# Tuning a minibinder against Copia protein

Our target was Copia protein from Pentapetalae, possibly just one domain: MDYKGKITSDDTLLQDIGQYRRLVGRLIYLTIIRPDIAYTISYVSQFIQASTVGHMGLIDQILCYLKTAPRRGILMKNHNHTEIVGYIDVDWAENPTDRRSTTGYCTFVGGNIVTWKSKKQNVVACSSAEAEYRAMAYTTCEVVWLKLLLQELHCNSINSPIKLFCDNQATCHIAANPVFHERTKHIEVDCHFIPEKIQGKIIETPYIRSKDQLADIFTKALSKNIFQEFASKLTSDDIFAPT

We started from this 65-residue minibinder: DRERRRRRYYNVVTRRYKEHRRAIGDDDDDDDGLQYVLALLGFLFLIDDDDDDDEIFVFFPYKRR

Folding the sequences together gives this model.
């Protein structure tokens, strides 16, 4: 979903706020099977109390996009492995209205997307490092429970660390370094959680180039070409799986 | 026998997801927990199936009426 041109020109409040609320409610339900629209729906949901003509224009763009492929969904393929991979991104302080960060992640099992989230944080992070550590901690909890689930079902034959991709080299380094704990005293998440999982070889935090950071679709508006590329990876098959 | 394995998948996935949600203390996904359960079950059924279907759409054909 591309709104890089910004709908800033029409602040006129909608006369029928009820229609806006009903449309957003139905679109939220659709994100259950459409991860590609998760961020955009999360964004428009923020304006239910004070929606404008410009915001309704965004809804119209979403509906127009959905009409181009009304049967688009999650295609799962058997790639003959059960490797767990995660992508993590945080859009820190980019929102000028409230300075709350947006966390985005997605996880894959056997090359197939299984969990995803686009979440506007309830608290203002003190720094980008704090926001990214918190996001990494949430995603680590997600992939650890996926690992335990697959182990109980006798489906997981992979013993290597789970890869959590991040496009910020400083964050990857901070996550691996135990000295980080002094700088995380104000962070809600236990500062030892991530270093312990890395030291125990449960996870690793490899770097990924920004052009390959799939989690961007959950944290920010993307240009049309980038959005279409990433959306096709969420609803198409093997490009997200290590072979 | 296949139905028994699928019931076990369902029971384990739903239990583990509920435990996961309780452990992280975040209820924001209660409304969306169904999507994760369905995605995981779709994958588990795909890899457990010994017929030749190598693909499955996890798709709710249910649209607003």
């Amino acid at each position: 979903m591309d709104y890089k041109g910004k709908i800033t020109s029409d602040d006129t409040l909608l006369q029928d706020i009820g229609q806006y609320r009903r449309l957003v409610g139905r679109l939220i339900y659709l994100t259950i099977i459409r991860p590609d629209i998760a961020y955009t729906i999360s964004y428009v949901s923020q304006f239910i109390q004070a929606s404008t003509v410009g915001h309704m224009g965004l809804i119209d763009q979403i509906l127009c996009y959905l009409k181009t492929a009304p049967r688009r969904g999650i295609l799962m393929k058997n790639h003959n492995h059960t490797e767990i991979v995660g992508y993590i991104d945080v859009d820190w302080a980019e929102n000028p209205t409230d300075r709350r960060s947006t966390t985005g992640y997605c996880t894959f099992v056997g090359g197939n997307i299984v969990t995803w989230k686009s979440k506007k944080q309830n608290v203002v992070a003190c720094s980008s490092a704090e926001a990214e550590y918190r996001a990494m901690a949430y995603t680590t909890c997600e992939v650890v429970w996926l690992k335990l689930l697959l182990q109980e079902l006798h489906c997981n034959s992979i013993n290597s660390p789970i890869k959590l991709f991040c496009d910020n080299q400083a964050t990857c380094h901070i996550a691996a370094n135990p000295v980080f704990h002094e700088r995380t005293k104000h962070i809600e998440v236990d500062c030892h959680f991530i270093p312990e999982k890395i030291q125990g070889k449960i996870i690793e935090t490899p770097y990924i180039r920004s052009k390959d950071q799939l989690a961007d679709i959950f944290t920010k508006a993307l240009s049309k070409n980038i959005f279409q590329e990433f959306a096709s990876k969420l609803t198409s098959d093997d490009i997200f799986a290590p072979t | 026998d296949r139905e028994r394995r699928r019931r076990r998948y369902y029971n384990v996935v739903t239990r583990r997801y509920k435990e996961h949600r309780r452990a992280i203390g975040d209820d924001d996904d209660d409304d969306d927990g169904l999507q994760y359960v369905l995605a995981l079950l779709g994958f588990l059924f795909l890899i457990d199936d010994d017929d030749d279907d190598d693909e499955i759409f996890v798709f709710f054909p249910y649209k607003r009426r």

Picture the site in three parts. The binder's first helix lay along a target helix bearing Trp145, Leu149, Glu152 and Leu153. Its second helix covered a hydrophobic patch around the target's Met76, Val109, Val114 and Trp116. And its strand paired with the target's backbone at Ile74 and Met76.

Nothing here was measured; every structure and effect was predicted. A script chose the substitutions, and each mutant was compared with the best so far, the working design.

## I24Y/F43L/D54L

We tried I24Y/F43L/D54L, and modelled binding dropped. In the second helix, Phe43 had touched the target's Met76, Thr82, Val109, Gly110 and Asn112; leucine kept only Val109. Binder position 54 lost its backbone hydrogen bond to the target's Asn78, while position 24 still met the target's Cys141. Either loss could have mattered.

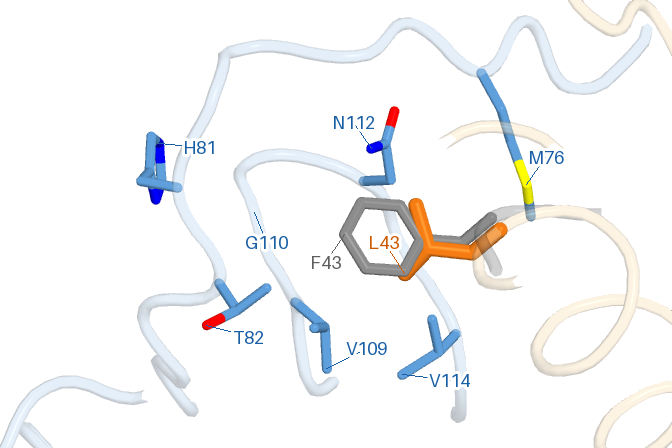
F43L, old side chain gray and new orange, with target residues including Met76, Val109 and Asn112 in blue. In every panel, a dashed line is a polar contact in that particular model; the description keeps to bonds found in a majority of the models.

## K63R

One would expect K63R to bind about as tightly as the working design. Neither positive side chain made lasting contact from this binder loop, so we stayed with the starting sequence.

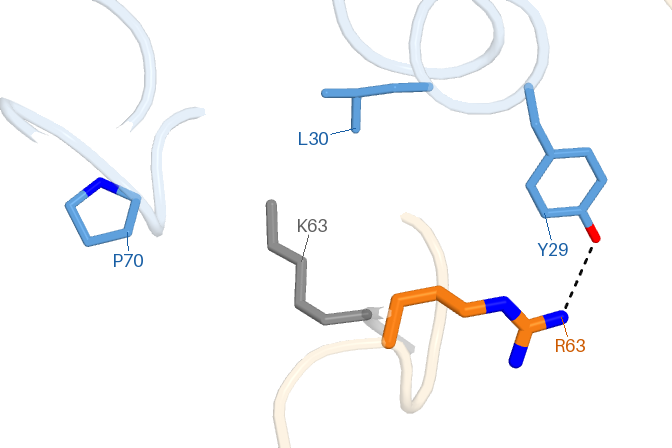
K63R with the target's Tyr29, Leu30 and Pro70.

## R16I/F43T/K63V

Predicted affinity for R16I/F43T/K63V fell sharply, and there was no reliable pose to inspect. The binder's Arg16 had formed a salt bridge with the target's Glu152, which isoleucine cannot do, and small, polar threonine was probably a poor replacement for Phe43 on the hydrophobic patch.

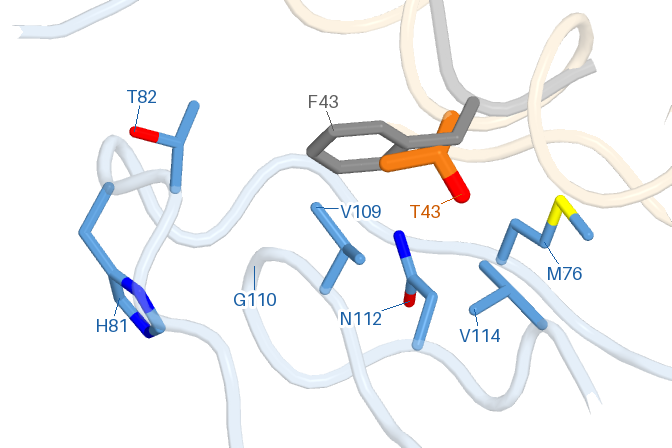
F43T with the target's Met76, Thr82 and Val109.

## F57W

With F57W, modelled binding came out about equal. The larger ring on the binder's strand still lay over the target's Gly73, Ile74 and Leu75 and also reached Ser236, without evident benefit. Phenylalanine stayed.

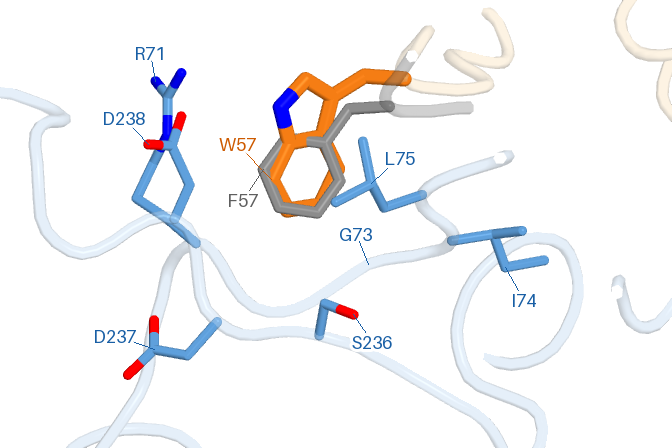
F57W with the target's Gly73, Ile74, Leu75 and Ser236.

## Y17F/D29S/F59Y

The computation for Y17F/D29S/F59Y gave essentially unaltered binding. Binder position 17 met the target's Trp145 with or without its hydroxyl, suggesting that the ring sufficed. Loop position 29 remained unengaged, and strand position 59 still only grazed the target. We kept none of these.

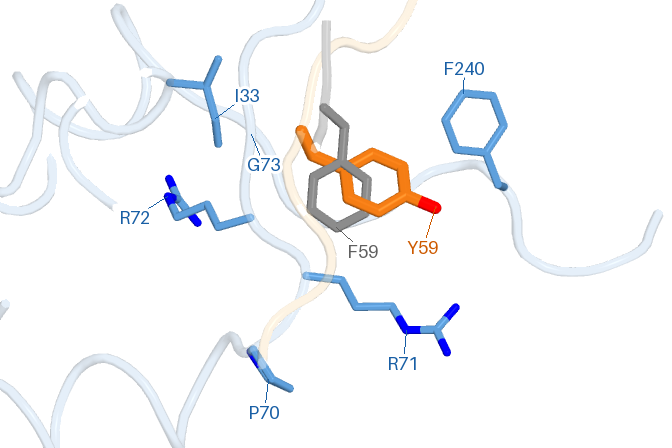
F59Y with the target's Ile33, Arg72 and Gly73.

## Y9R/R16K/R64T

When we tried Y9R/R16K/R64T, predicted binding dropped. Notice that the binder's Lys16 preserved the salt bridge to the target's Glu152, and Thr64 removed a positive charge near the target's Arg26. Suspicion therefore fell on first-helix position 9, where tyrosine had rested on the target's Leu153 and arginine merely brushed it, though that substitution was not isolated.

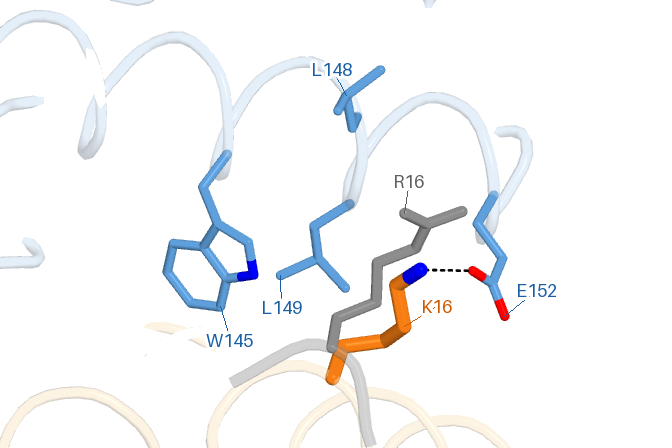
R16K with the target's Trp145, Leu149 and Glu152.

## L44Q

One would expect L44Q to bind more weakly than the working design. Leu44, in the second helix, had sat against the target's Leu153, and glutamine held no steady contact. A polar amide was probably ill suited to that greasy surface.

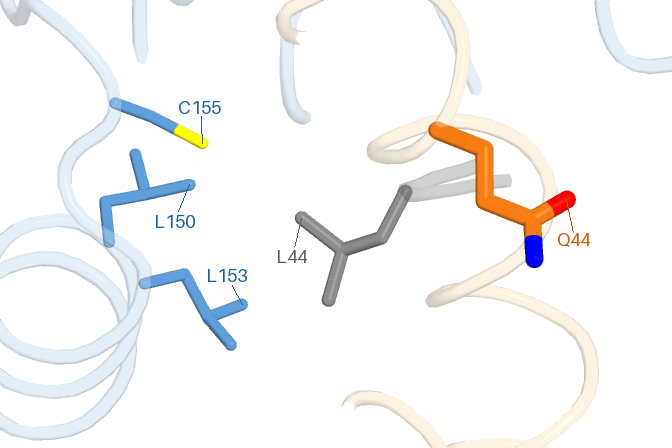
L44Q with the target's Leu150, Leu153 and Cys155.

## Y9V/V13D/D31Y

Predicted affinity for Y9V/V13D/D31Y went far down, leaving no trustworthy pose. The binder's Tyr9 and Val13 had covered the target's Leu153 and Leu149, while its Asp31 had no regular partner. Burying a charge against leucine is costly, so V13D was a plausible cause, perhaps alongside the lost ring at position 9.

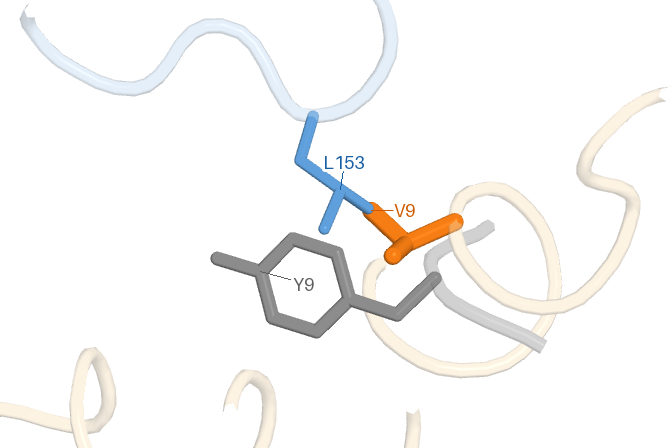
Y9V with the target's Leu153.

## R64L

With R64L, predicted binding came out about the same. Near the binder's end, leucine replaced a like-charge encounter with the target's Arg26 by contact with its Leu66. That sounds helpful, but this loop perhaps contributed little, and the starting sequence remained our working design.

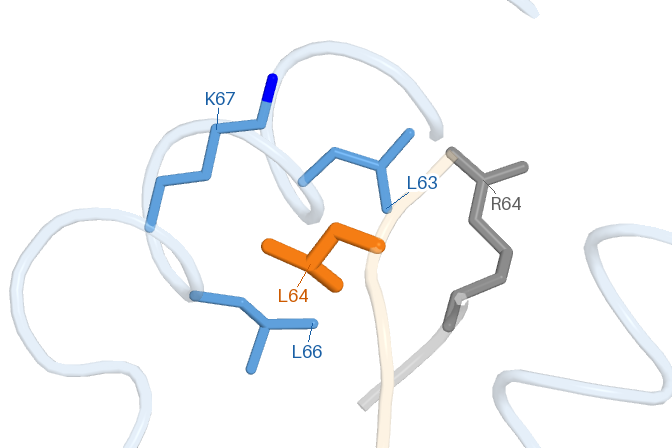
R64L, with the old binder laid onto the new pose, beside the target's Leu63, Leu66 and Lys67.

## A39L/D54N/F60L

The computation for A39L/D54N/F60L gave tighter binding, and this mutant became the working design. In the second helix, Ala39 had reached only the target's Val114; leucine added Ile74, Met76 and Trp116, plausibly filling spare hydrophobic space. The binder's Asn54 kept the backbone bond to the target's Asn78. Its Leu60 retained the target's Ile32 and Ile33 and added Tyr29, so Leu39 could not claim sole credit.

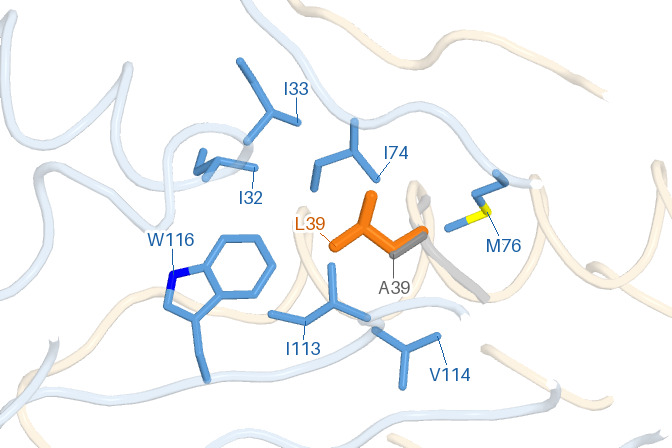
A39L with the target's Ile74, Met76, Val114 and Trp116.

## F43I

We tried F43I, and modelled binding held roughly steady. Isoleucine gave up the target's Thr82 and Gly110 but kept Met76, Val109 and Asn112, covering more than leucine had earlier. A ring was apparently optional here, although we retained it.

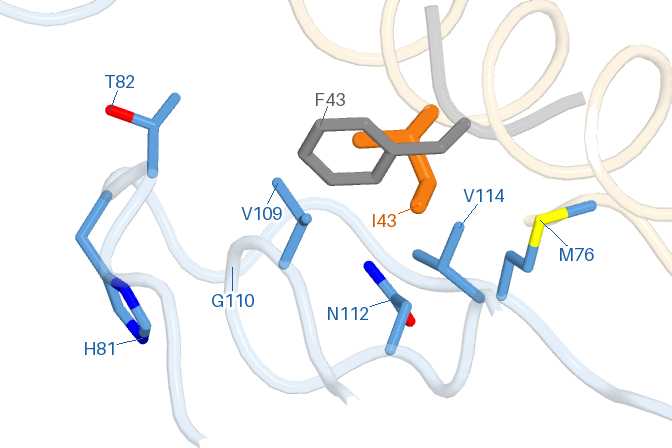
F43I with the target's Met76, Val109 and Asn112.

## V12P

One would expect V12P to bind far more weakly. The binder's Val12 had touched the target's Glu152 and Leu153. Proline kept only Leu153, and the binder's Arg8 lost its hydrogen bond to the Glu152 backbone. Proline lacks the amide hydrogen that helices rely on, so it probably distorted the first helix.

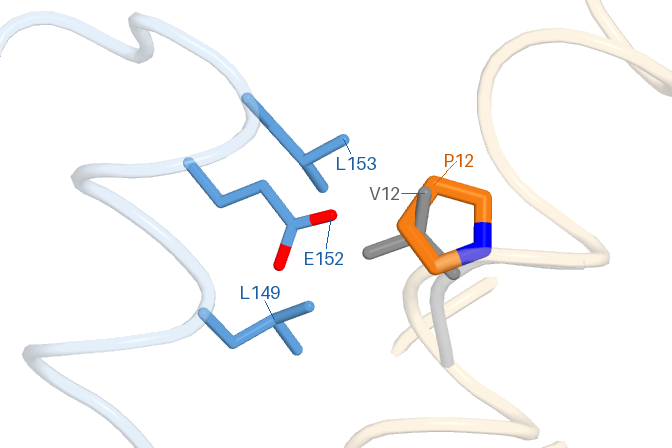
V12P with the target's Leu149, Glu152 and Leu153.

## N54D

Predicted affinity for N54D stayed about the same, and asparagine remained. Both residues bonded to the target's Asn78 through the backbone, which would explain the indifference to charge. This reversal suggested that the earlier gain came from A39L, F60L or both.

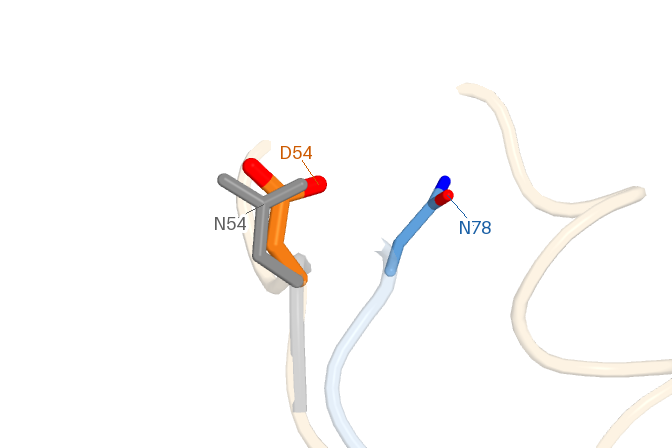
N54D with the target's Asn78.

## F59P

With F59P, predicted binding came out stronger, and we carried it forward. At the end of the binder's strand, phenylalanine had skimmed the target's Ile33 and Gly73; proline skimmed Arg72 and Gly73. The pose shifted, the binder's Tyr17 regained the target's Trp145, and its Tyr36 traded a hydrogen bond to the target's Glu142 for one to the Trp116 backbone.

But those tyrosine changes had also accompanied F43I and V12P, so they did not explain the gain. Proline may have held the strand's end in a suitable shape.

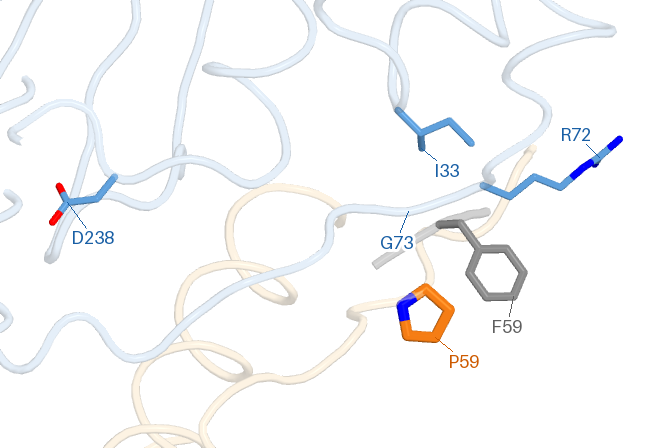
F59P with the target's Ile33, Arg72 and Gly73.

## Y9W/V13L/D52G

The computation for Y9W/V13L/D52G gave weaker binding. The binder's Trp9 and Leu13 still met the target's Leu153 and Leu149, and loop position 52 stayed unengaged. Yet the binder's Arg8, Val12 and Arg15 all lost contacts with the target's Glu152, as though the added bulk had nudged the helix away.

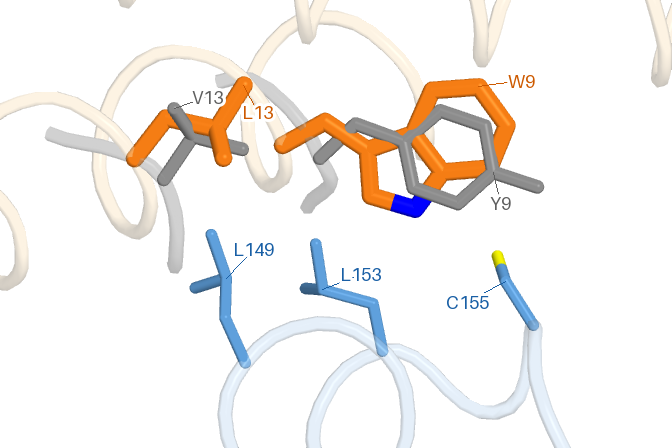
V13L and Y9W with the target's Leu149, Leu153 and Cys155.

## D1S/D32E/K63R

We tried D1S/D32E/K63R, and predicted binding barely moved. All three sat in binder loops with at most glancing contacts, such as Glu32 with the target's Lys117. The working design stood.

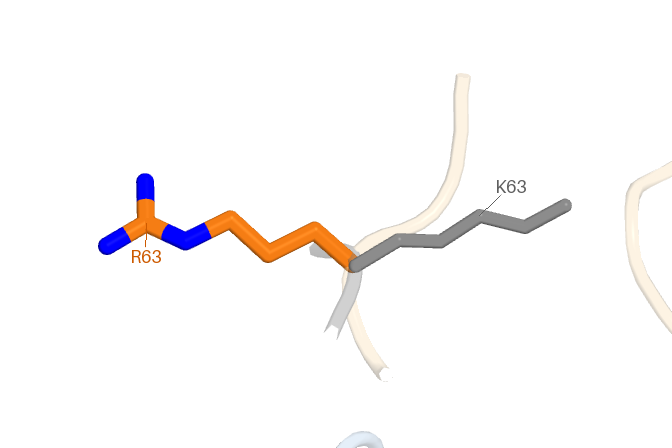
K63R, with no target residue near enough to draw.

## D31E/N54I/R64D

One would expect D31E/N54I/R64D to bind more weakly. The binder's Glu31 stayed unengaged, and its Asp64 gained a salt bridge to the target's Arg26. But the pose moved: position 54 switched its backbone bond from the target's Asn78 to Met76, and the binder's Glu55 left the target's Leu75 and Lys77. Slipped strand pairing may have outweighed the new attraction.

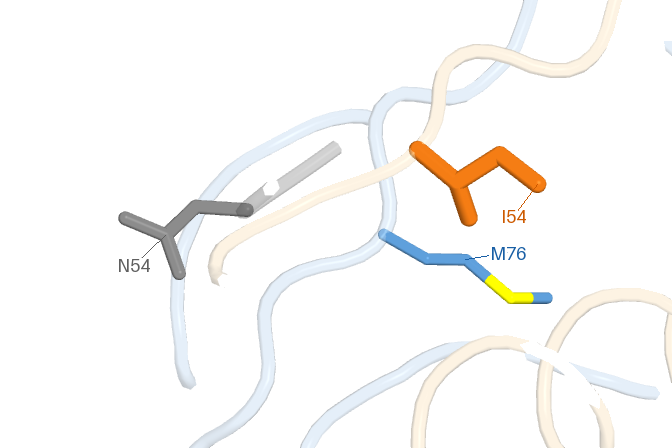
N54I, with the old binder laid onto the new pose, beside the target's Met76.

## Y36Q/L44M/Y62E

Predicted affinity for Y36Q/L44M/Y62E went down. In the second helix, Gln36 kept the target's Thr115 but lost tyrosine's packing and hydrogen bond with Trp116. The binder's Glu62 exchanged packing against the target's Tyr29 and Leu30 for a hydrogen bond to Tyr29. Since Met44 retained the target's Leu153 and added Cys155, the missing rings seemed the likelier cause.

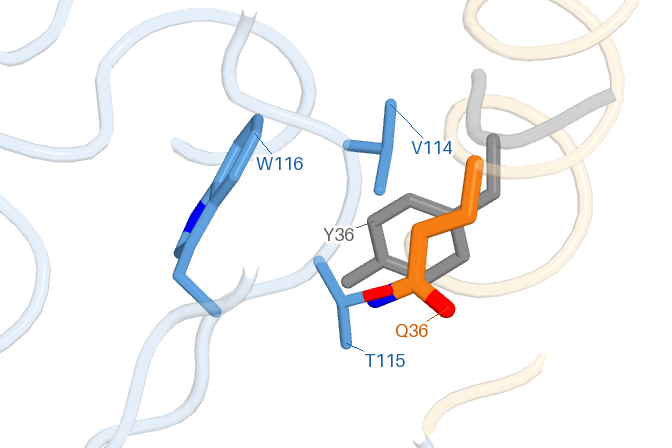
Y36Q with the target's Val114, Thr115 and Trp116.

## What the predictions favored

The best design carried A39L/D54N/F59P/F60L and was predicted, with a confident interface, to bind far better than the start: DRERRRRRYYNVVTRRYKEHRRAIGDDDDDDDGLQYVLLLLGFLFLIDDDDDDNEIFVPLPYKRR

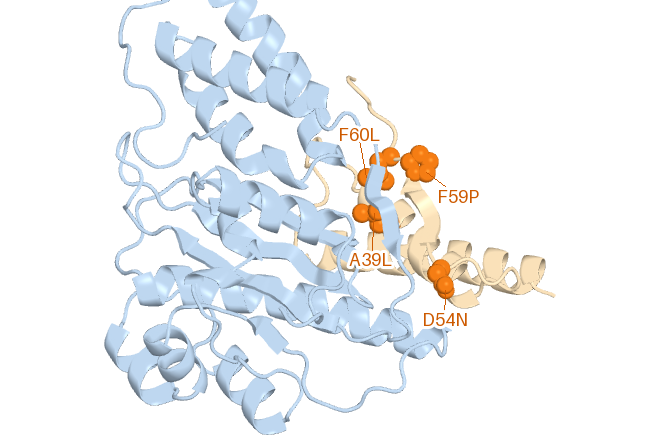
The final complex, target pale blue and binder pale orange, with side chains changed from the start as orange spheres.

So what did this target want? The predictions favored a hydrophobic face on the binder's second helix: leucines at 39, 40 and 44, phenylalanine or isoleucine at 43, and Tyr36 against the target's Trp116. On the first helix, they favored Tyr9, Val12 and Val13 over the target's leucines, with positive side chains at 15 and 16 beside its Glu152. Along the strand, they favored backbone pairing from binder positions 54, 56 and 58, followed by Pro59 and Leu60.

The clearest things to avoid were proline at binder position 12 and polar glutamine at 44. Less certainly, because the substitutions came in groups, the predictions argued against charge or extra bulk at 9 and 13, leucine or threonine at 43, and greasy side chains at 54.